# Nanobody replacements against RelE

The target is the bacterial toxin RelE: MKVSITRTAKKSLEKLDRNIQKRILDFLSYLETLENSRVKGKSLKGELKEYWRYRVGDYRILSKIIDNELIILVIDIGHRKDIYDI

The starting binder is a nanobody, numbered sequentially along its chain: QVQLAESGGGLVQPGGSLRLSCSASGGVVDLYNMGWYRQAPGKQRELVASIPRGIPGKTNYADSVKGRFTISRDNVEKRVYLEMNNLKPEDTAVYYCNAGVFSLHYWGQGTQVTVSS

No experimental measurements support what follows; the structures and binding outcomes are all predictions.

## R53A

True or false: R53A strengthens predicted binding to the target.

False; predicted binding is far weaker than for the parent, the best design so far. In the parent, R53 of the binder's CDR2 loop lies against a target helix, resting on L25, forming a salt bridge with D26 and hydrogen bonding to S29. Alanine has neither the reach nor the charge for this, which probably explains why the candidate has no reliable modelled pose. The parent stays.

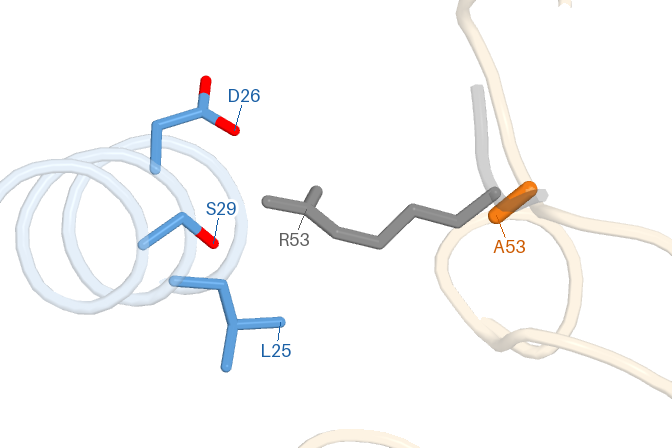
R53A beside target L25, D26 and S29, with the old side chain in gray, the new one in orange and target residues in blue. Dashes in these pictures mark polar contacts in a single prediction; the discussion ignores those that don't recur across predictions.

## R53L/F102D

Would you expect R53L/F102D to help this binder engage the target?

No, it should hinder engagement severely. Leucine cannot reproduce the polar bonds of binder R53. Meanwhile, F102 in the binder's CDR3 normally fills a largely hydrophobic patch spanning a strand and a helix: target V3, I5, L25, L28, S29 and E32. Aspartate would bring a negative charge among those nonpolar groups and close to E32. Either replacement could explain the lack of a dependable pose, and neither is kept.

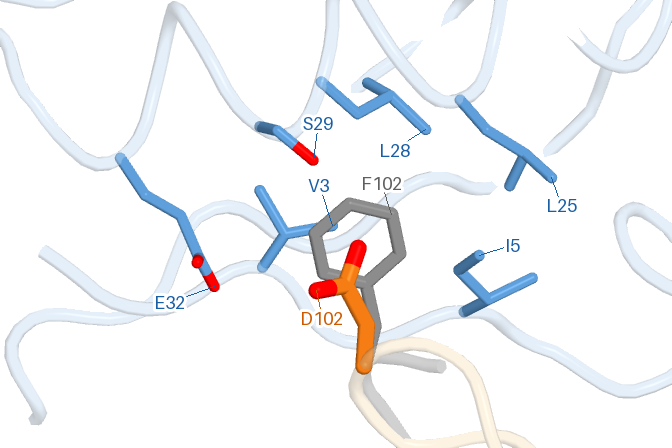
F102D with target V3, I5, L25, L28, S29 and E32.

## Y106F

With Y106F, is the binder predicted to become less sticky toward the target?

Yes, less sticky in the prediction, so the parent stands. Binder Y106, in CDR3, leans on target K10 and hydrogen bonds to E14. Phenylalanine keeps the K10 contact but lacks the hydroxyl needed for that bond. Binder F102 also loses touch with target L25. The hydroxyl therefore seems useful, perhaps helping to hold the loop in place.

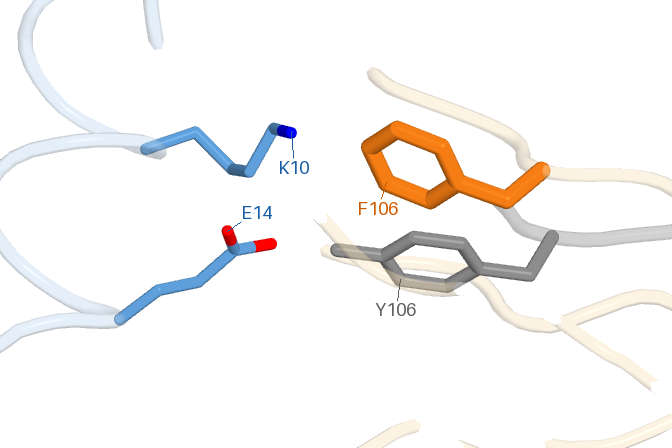
Y106F beside target K10 and E14.

## G54T

True or false: G54T improves modelled binding.

True, modelled binding improves, and this candidate becomes the parent. Neither glycine nor threonine at this CDR2 position touches the target consistently. Elsewhere, binder V28 loses its packing against target R18, and binder framework residue K78 comes near R18, a pairing of like charges. These contacts do not explain the gain. Threonine might restrict the loop next to binder R53, but that is conjecture.

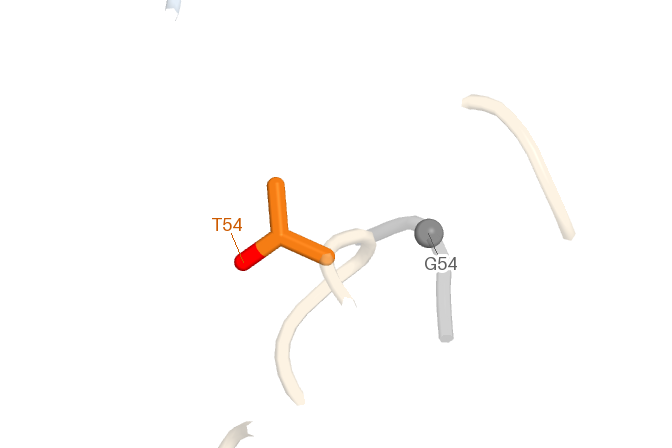
G54T, with no target residue near enough to be drawn.

## S103Y/L104A

Would you expect S103Y/L104A to help the binder engage RelE?

No, it should greatly hinder engagement. In CDR3, binder S103 sits against target S4 and hydrogen bonds to the backbone of I5, while binder L104 nestles against target I5 and K10. Tyrosine may be too bulky so close to the target strand, and alanine removes most of leucine's hydrophobic surface. No convincing pose emerges, and the two effects cannot be separated. The pair is dropped.

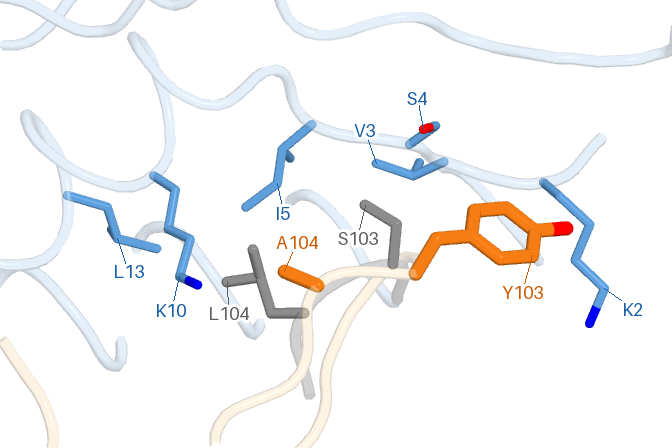
S103Y/L104A with target K2, V3, S4, I5, K10 and L13.

## F102W/Y106R

Does F102W/Y106R make the binder less sticky in the prediction?

Yes, it is predicted to be much less sticky. Tryptophan puts a larger ring system where binder F102 fits between the target's strand and helix. Arginine at binder position 106 could in principle pair with target E14, but it also brings positive charge toward K10, where the tyrosine ring rests. The complex cannot be modelled with confidence, so these remain possibilities. The parent is retained.

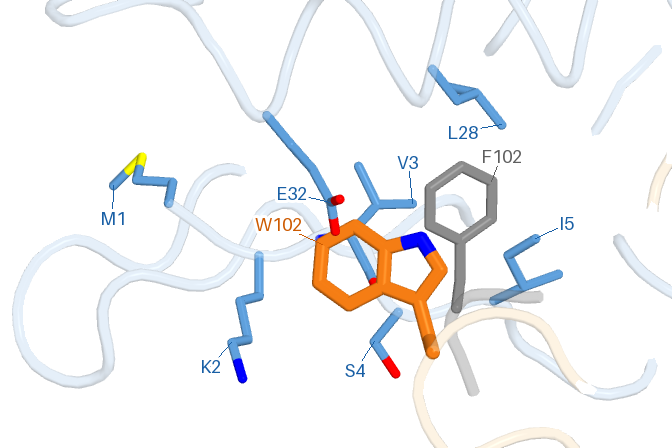
F102W with nearby target residues, including V3, I5, L28 and E32.

## F102W/S103Y

True or false: F102W/S103Y strengthens computed binding.

False; computed binding gets far weaker, and no trustworthy pose is found. Both replacements enlarge the part of CDR3 that meets target V3, S4 and I5, and tyrosine is unlikely to reach the I5 backbone as serine does. Crowding is a reasonable inference, although this candidate cannot show which replacement matters more. Neither goes forward.

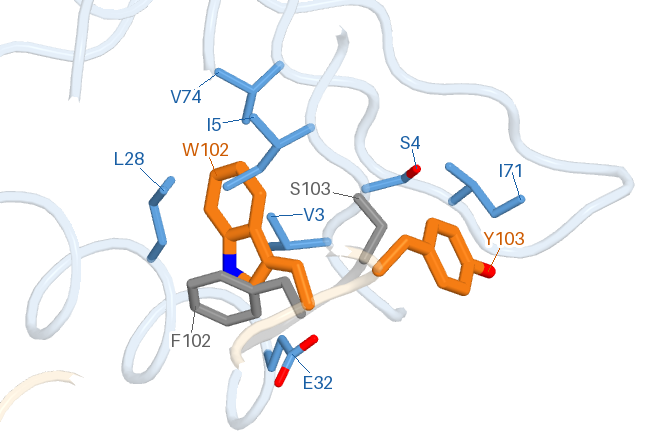
F102W/S103Y with nearby target residues, including V3, S4, I5, L28 and E32.

## D30Y/L31D

Would you expect D30Y/L31D to improve engagement?

No, engagement should suffer badly. In the parent's CDR1, D30 forms a salt bridge with target R18, and L31 lies against target K22. The candidate moves the negative charge one position along, removing both the original bridge and the leucine's nonpolar surface. Although K22 is positive, the new aspartate does not appear to compensate, and the binder has no well-defined pose. The parent remains.

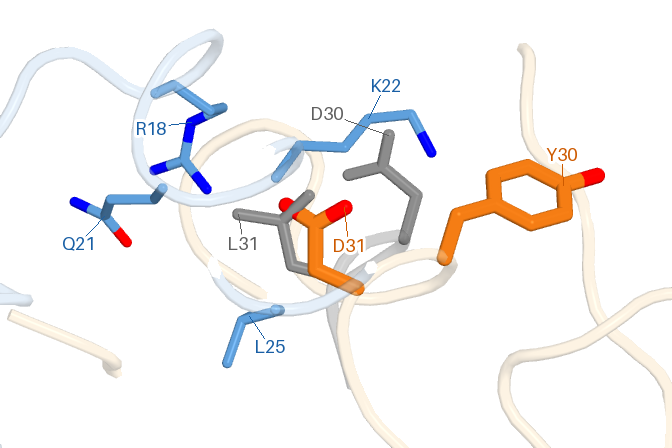
D30Y/L31D beside target R18, Q21, K22 and L25.

## S103R

With S103R, does the modelled binder become less sticky?

Yes, far less sticky in the model, and the candidate is discarded. Binder position 103 is changed alone here, and that suffices to leave the pose unresolved. Serine tucks against target S4 and bonds to the I5 backbone from close range. A long, charged arginine probably cannot fit the same way, even though it too can donate hydrogen bonds.

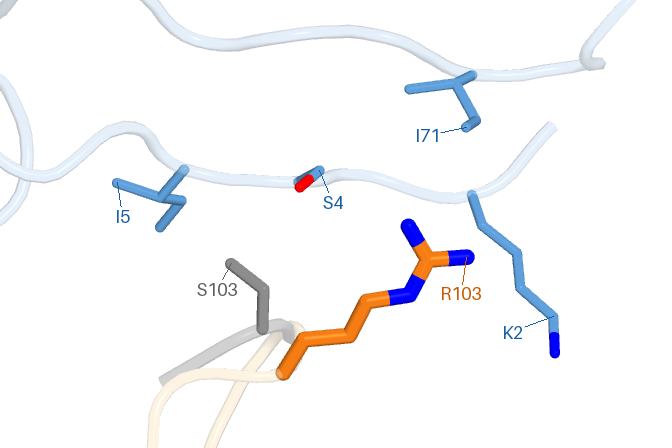
S103R with target K2, S4, I5 and I71.

## R53S

True or false: R53S is predicted to tighten binding.

False; predicted binding weakens greatly, with no credible pose. Serine is polar, but it is too short to cover target L25 as arginine does, and it has no charge to pair with D26. Together with the alanine result, this suggests that binder position 53 needs length, positive charge or both. Arginine stays.

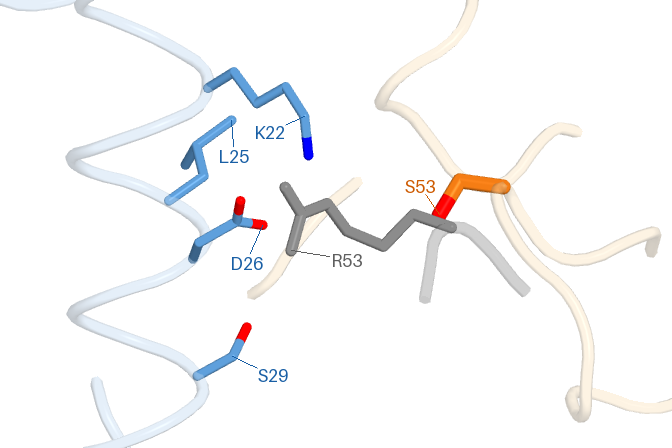
R53S beside target K22, L25, D26 and S29.

## F102I

Would you expect F102I to help the binder engage its target?

No, it should hinder engagement. Isoleucine still reaches target V3, L28 and E32, but gives up I5, L25 and S29. Binder S103 gains a backbone-to-backbone hydrogen bond with target V3, while binder R53 loses its bond to target S29. Hydrophobicity alone seems insufficient: the smaller, branched side chain covers less of the patch than a flat phenyl ring. The parent keeps its phenylalanine.

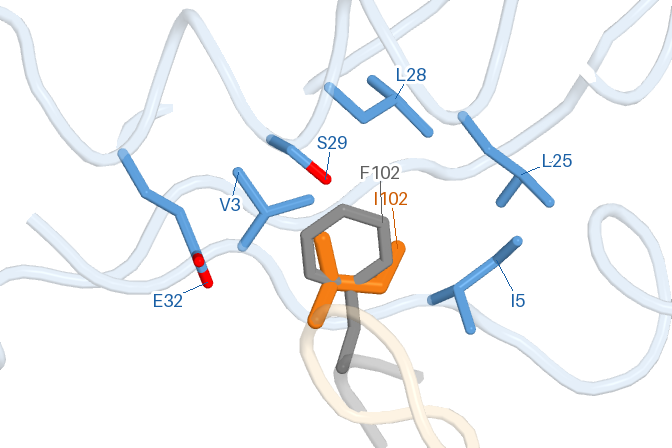
F102I with target V3, I5, L25, L28, S29 and E32.

## F102L/L104K

Is the F102L/L104K candidate predicted to be less sticky toward RelE?

Yes, the prediction is much less sticky, and the pair is rejected. Leucine at binder position 102 offers the hydrophobic patch less surface than phenylalanine. Lysine at 104 introduces a charge where the parent's leucine touches nonpolar target I5 and positive K10. Both seem poor matches, but neither is isolated here, and there is no reliable pose to inspect.

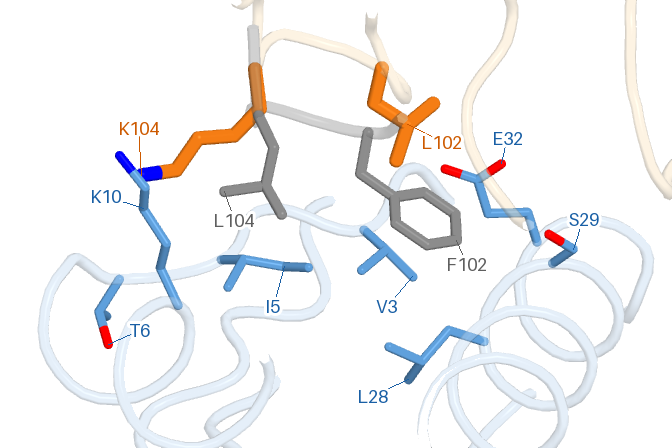
F102L/L104K with target V3, I5, T6, K10, L28, S29 and E32.

## Y106F

True or false: Y106F strengthens predicted binding when the parent carries G54T.

False; predicted binding gets far weaker, so tyrosine is retained. The ring again stays against target K10 while the hydrogen bond to E14 disappears. Binder Y32 now touches target L25 and binder S103 bonds to target S4, but binder V101 loses its contact with L25. A setback in both backgrounds supports the inference that the tyrosine hydroxyl matters.

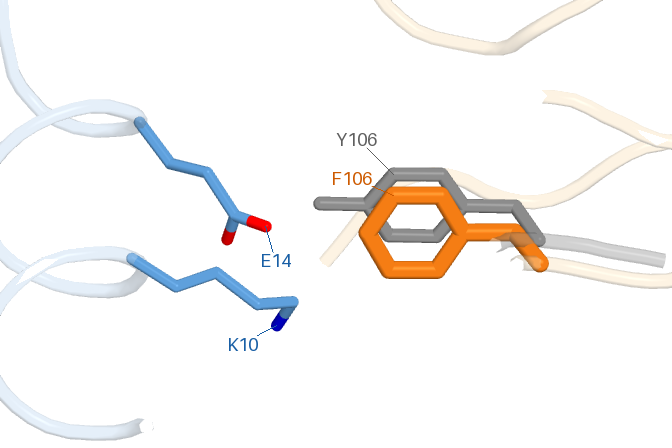
Y106F with target K10 and E14.

## F102S

Would you expect F102S to aid engagement with the target?

No, it should weaken engagement drastically, and the parent is unchanged. A small, polar serine cannot fill the space among target V3, I5, L25 and L28, and the candidate lacks a dependable pose. Because nothing else is replaced, this is good evidence that the modelled interface relies on the hydrophobic bulk of binder F102.

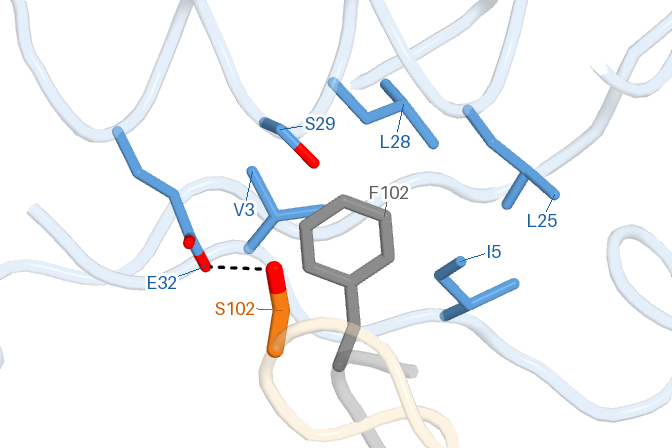
F102S with target V3, I5, L25, L28, S29 and E32.

## I55D/S103N

With I55D/S103N, is the binder predicted to become less sticky?

No, it is predicted to become far stickier, and both replacements pass into the new parent. Binder position 55, in CDR2, has no consistent target contact before or after. Asparagine at 103 preserves serine's contact with target S4 and the hydrogen bond to the I5 backbone, so a compact polar amide appears to suit this site. The unchanged contacts do not explain the large gain, and neither replacement can be credited alone.

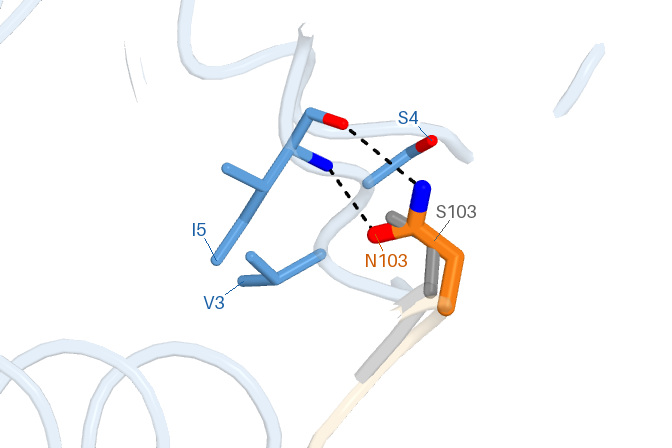
S103N beside target V3, S4 and I5.

## G27N/Y32G

True or false: G27N/Y32G improves computed binding to RelE.

False; computed binding is much weaker, and the parent holds. In CDR1, binder G27 only grazes target R18, whereas asparagine settles against R18 and Q21. Removing the binder's Y32 ring ends a faint contact with target Q21, and binder R53 no longer rests on target L25. Tyrosine may support the surrounding loops, or glycine may permit a necessary backbone shape. Whichever replacement is responsible, the added contacts do not make up for it.

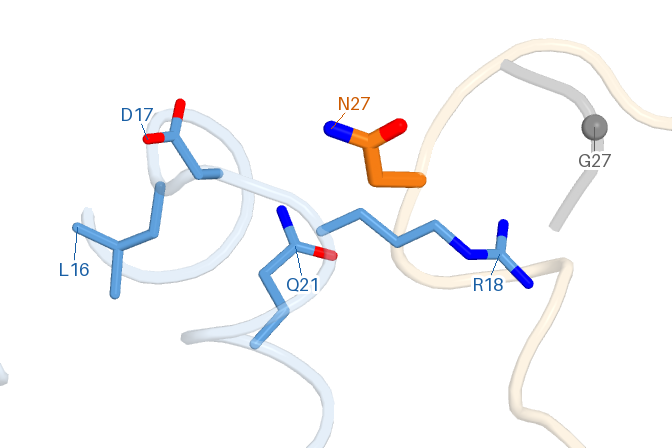
G27N with target L16, D17, R18 and Q21.

## F102W

Would you expect F102W alone to help the current parent engage the target?

No, it should hinder engagement greatly. Tryptophan keeps target V3, L25 and L28 and hydrogen bonds to E32, but loses I5 and S29. Binder N103 gains a bond to target S4, yet binder L31, V101 and L104 lose their contacts with target Q21, L25 and I5, respectively. The larger ring seems to unsettle the surrounding packing at a cost the new bonds cannot repay. It is not adopted.

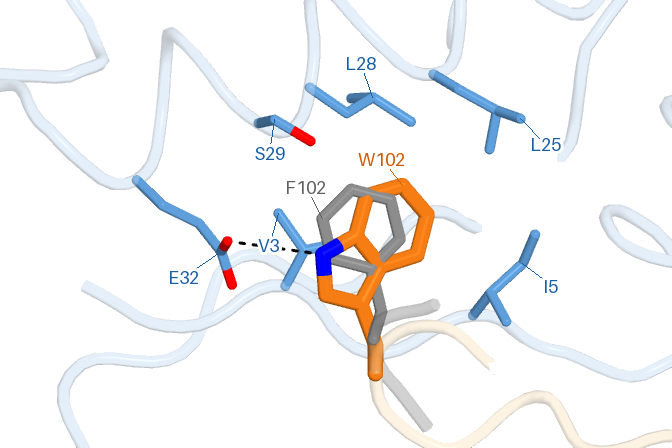
F102W with target V3, I5, L25, L28, S29 and E32.

## Y32Q/F102L

Does Y32Q/F102L leave the binder less sticky in the model?

Yes, far less sticky as modelled, with no convincing pose. Binder Y32 only brushes target Q21, so glutamine removes little direct contact, though it could alter CDR1's shape. Leucine at binder position 102 may underfill the hydrophobic patch, as isoleucine appears to. Leucine is never tested alone there, so the cause remains uncertain. The parent is kept.

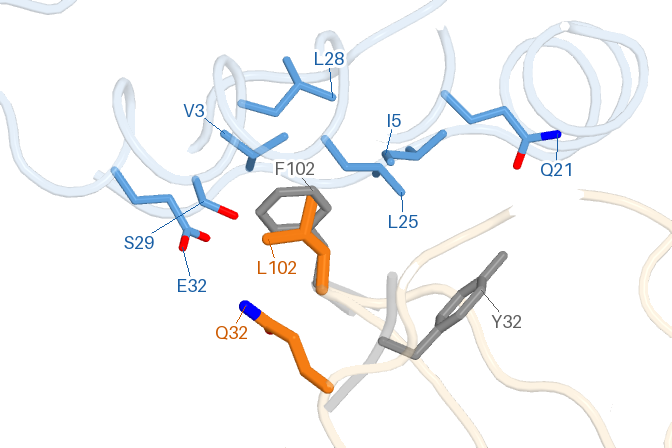
Y32Q/F102L with target V3, I5, Q21, L25, L28, S29 and E32.

## V28R/Y106S

True or false: V28R/Y106S strengthens predicted binding.

False; predicted binding gets weaker, and the pair is set aside. Arginine at binder position 28, in CDR1, lies against target R18, which valine only skims, but this puts like charges together. Serine at 106 scarcely reaches target K10 and loses the E14 bond.

The interface also rearranges. Binder Y32 hydrogen bonds to target E14, binder R53 to the target's L25 backbone and binder N103 to target S4, while binder K78 moves away from target R18. However, binder V101 and F102 both lose target L25. The lost packing may outweigh the new bonds, though the replacements cannot be judged separately.

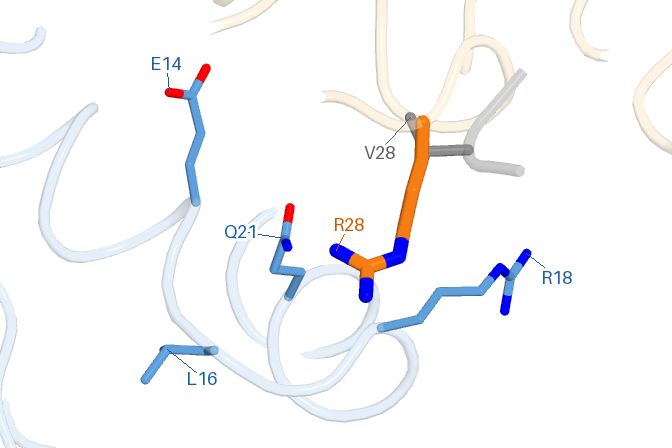
V28R with target E14, L16, R18 and Q21.

## The resulting design

The best design carries G54T/I55D/S103N. It is predicted to bind far better than the starting nanobody, and its interface is modelled with moderate confidence.

Its sequence is: QVQLAESGGGLVQPGGSLRLSCSASGGVVDLYNMGWYRQAPGKQRELVASIPRTDPGKTNYADSVKGRFTISRDNVEKRVYLEMNNLKPEDTAVYYCNAGVFNLHYWGQGTQVTVSS

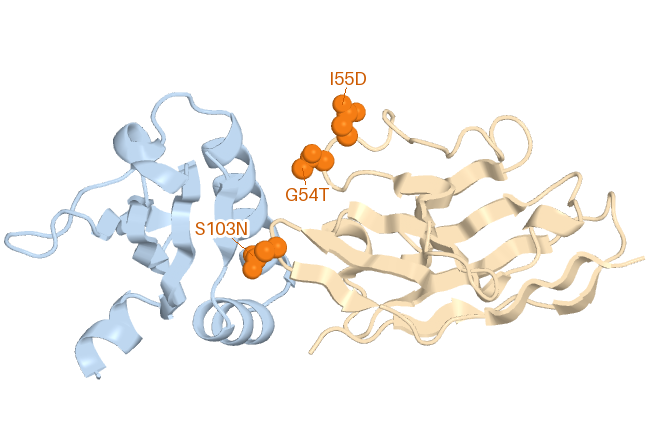
The whole final complex, with the target in pale blue, the binder in pale orange and the side chains that differ from the start as orange spheres.

## What RelE wants from a binder

The predictions favor phenylalanine at binder position 102, filling the patch around target V3, I5, L25 and L28, with binder V101 and L104 extending the hydrophobic contact. Smaller, larger and polar alternatives at 102 all fare worse. They also favor arginine at binder position 53, whose length and charge suit target L25, D26 and S29.

Along the target strand, binder position 103 appears to need a compact polar side chain, serine or asparagine, with a hydrogen bond to the I5 backbone. Tyrosine at 106 supplies both a ring for target K10 and a hydroxyl for E14. In CDR1, binder D30 and L31 are best kept against target R18, Q21 and K22, though they are only tested together. Binder T54 and D55 belong to the favored design without consistently touching the target, and D55's own contribution is unknown.

The predictions argue against shortening binder R53, crowding position 103, removing the Y106 hydroxyl, or trading the fit around F102 for extra hydrogen bonds.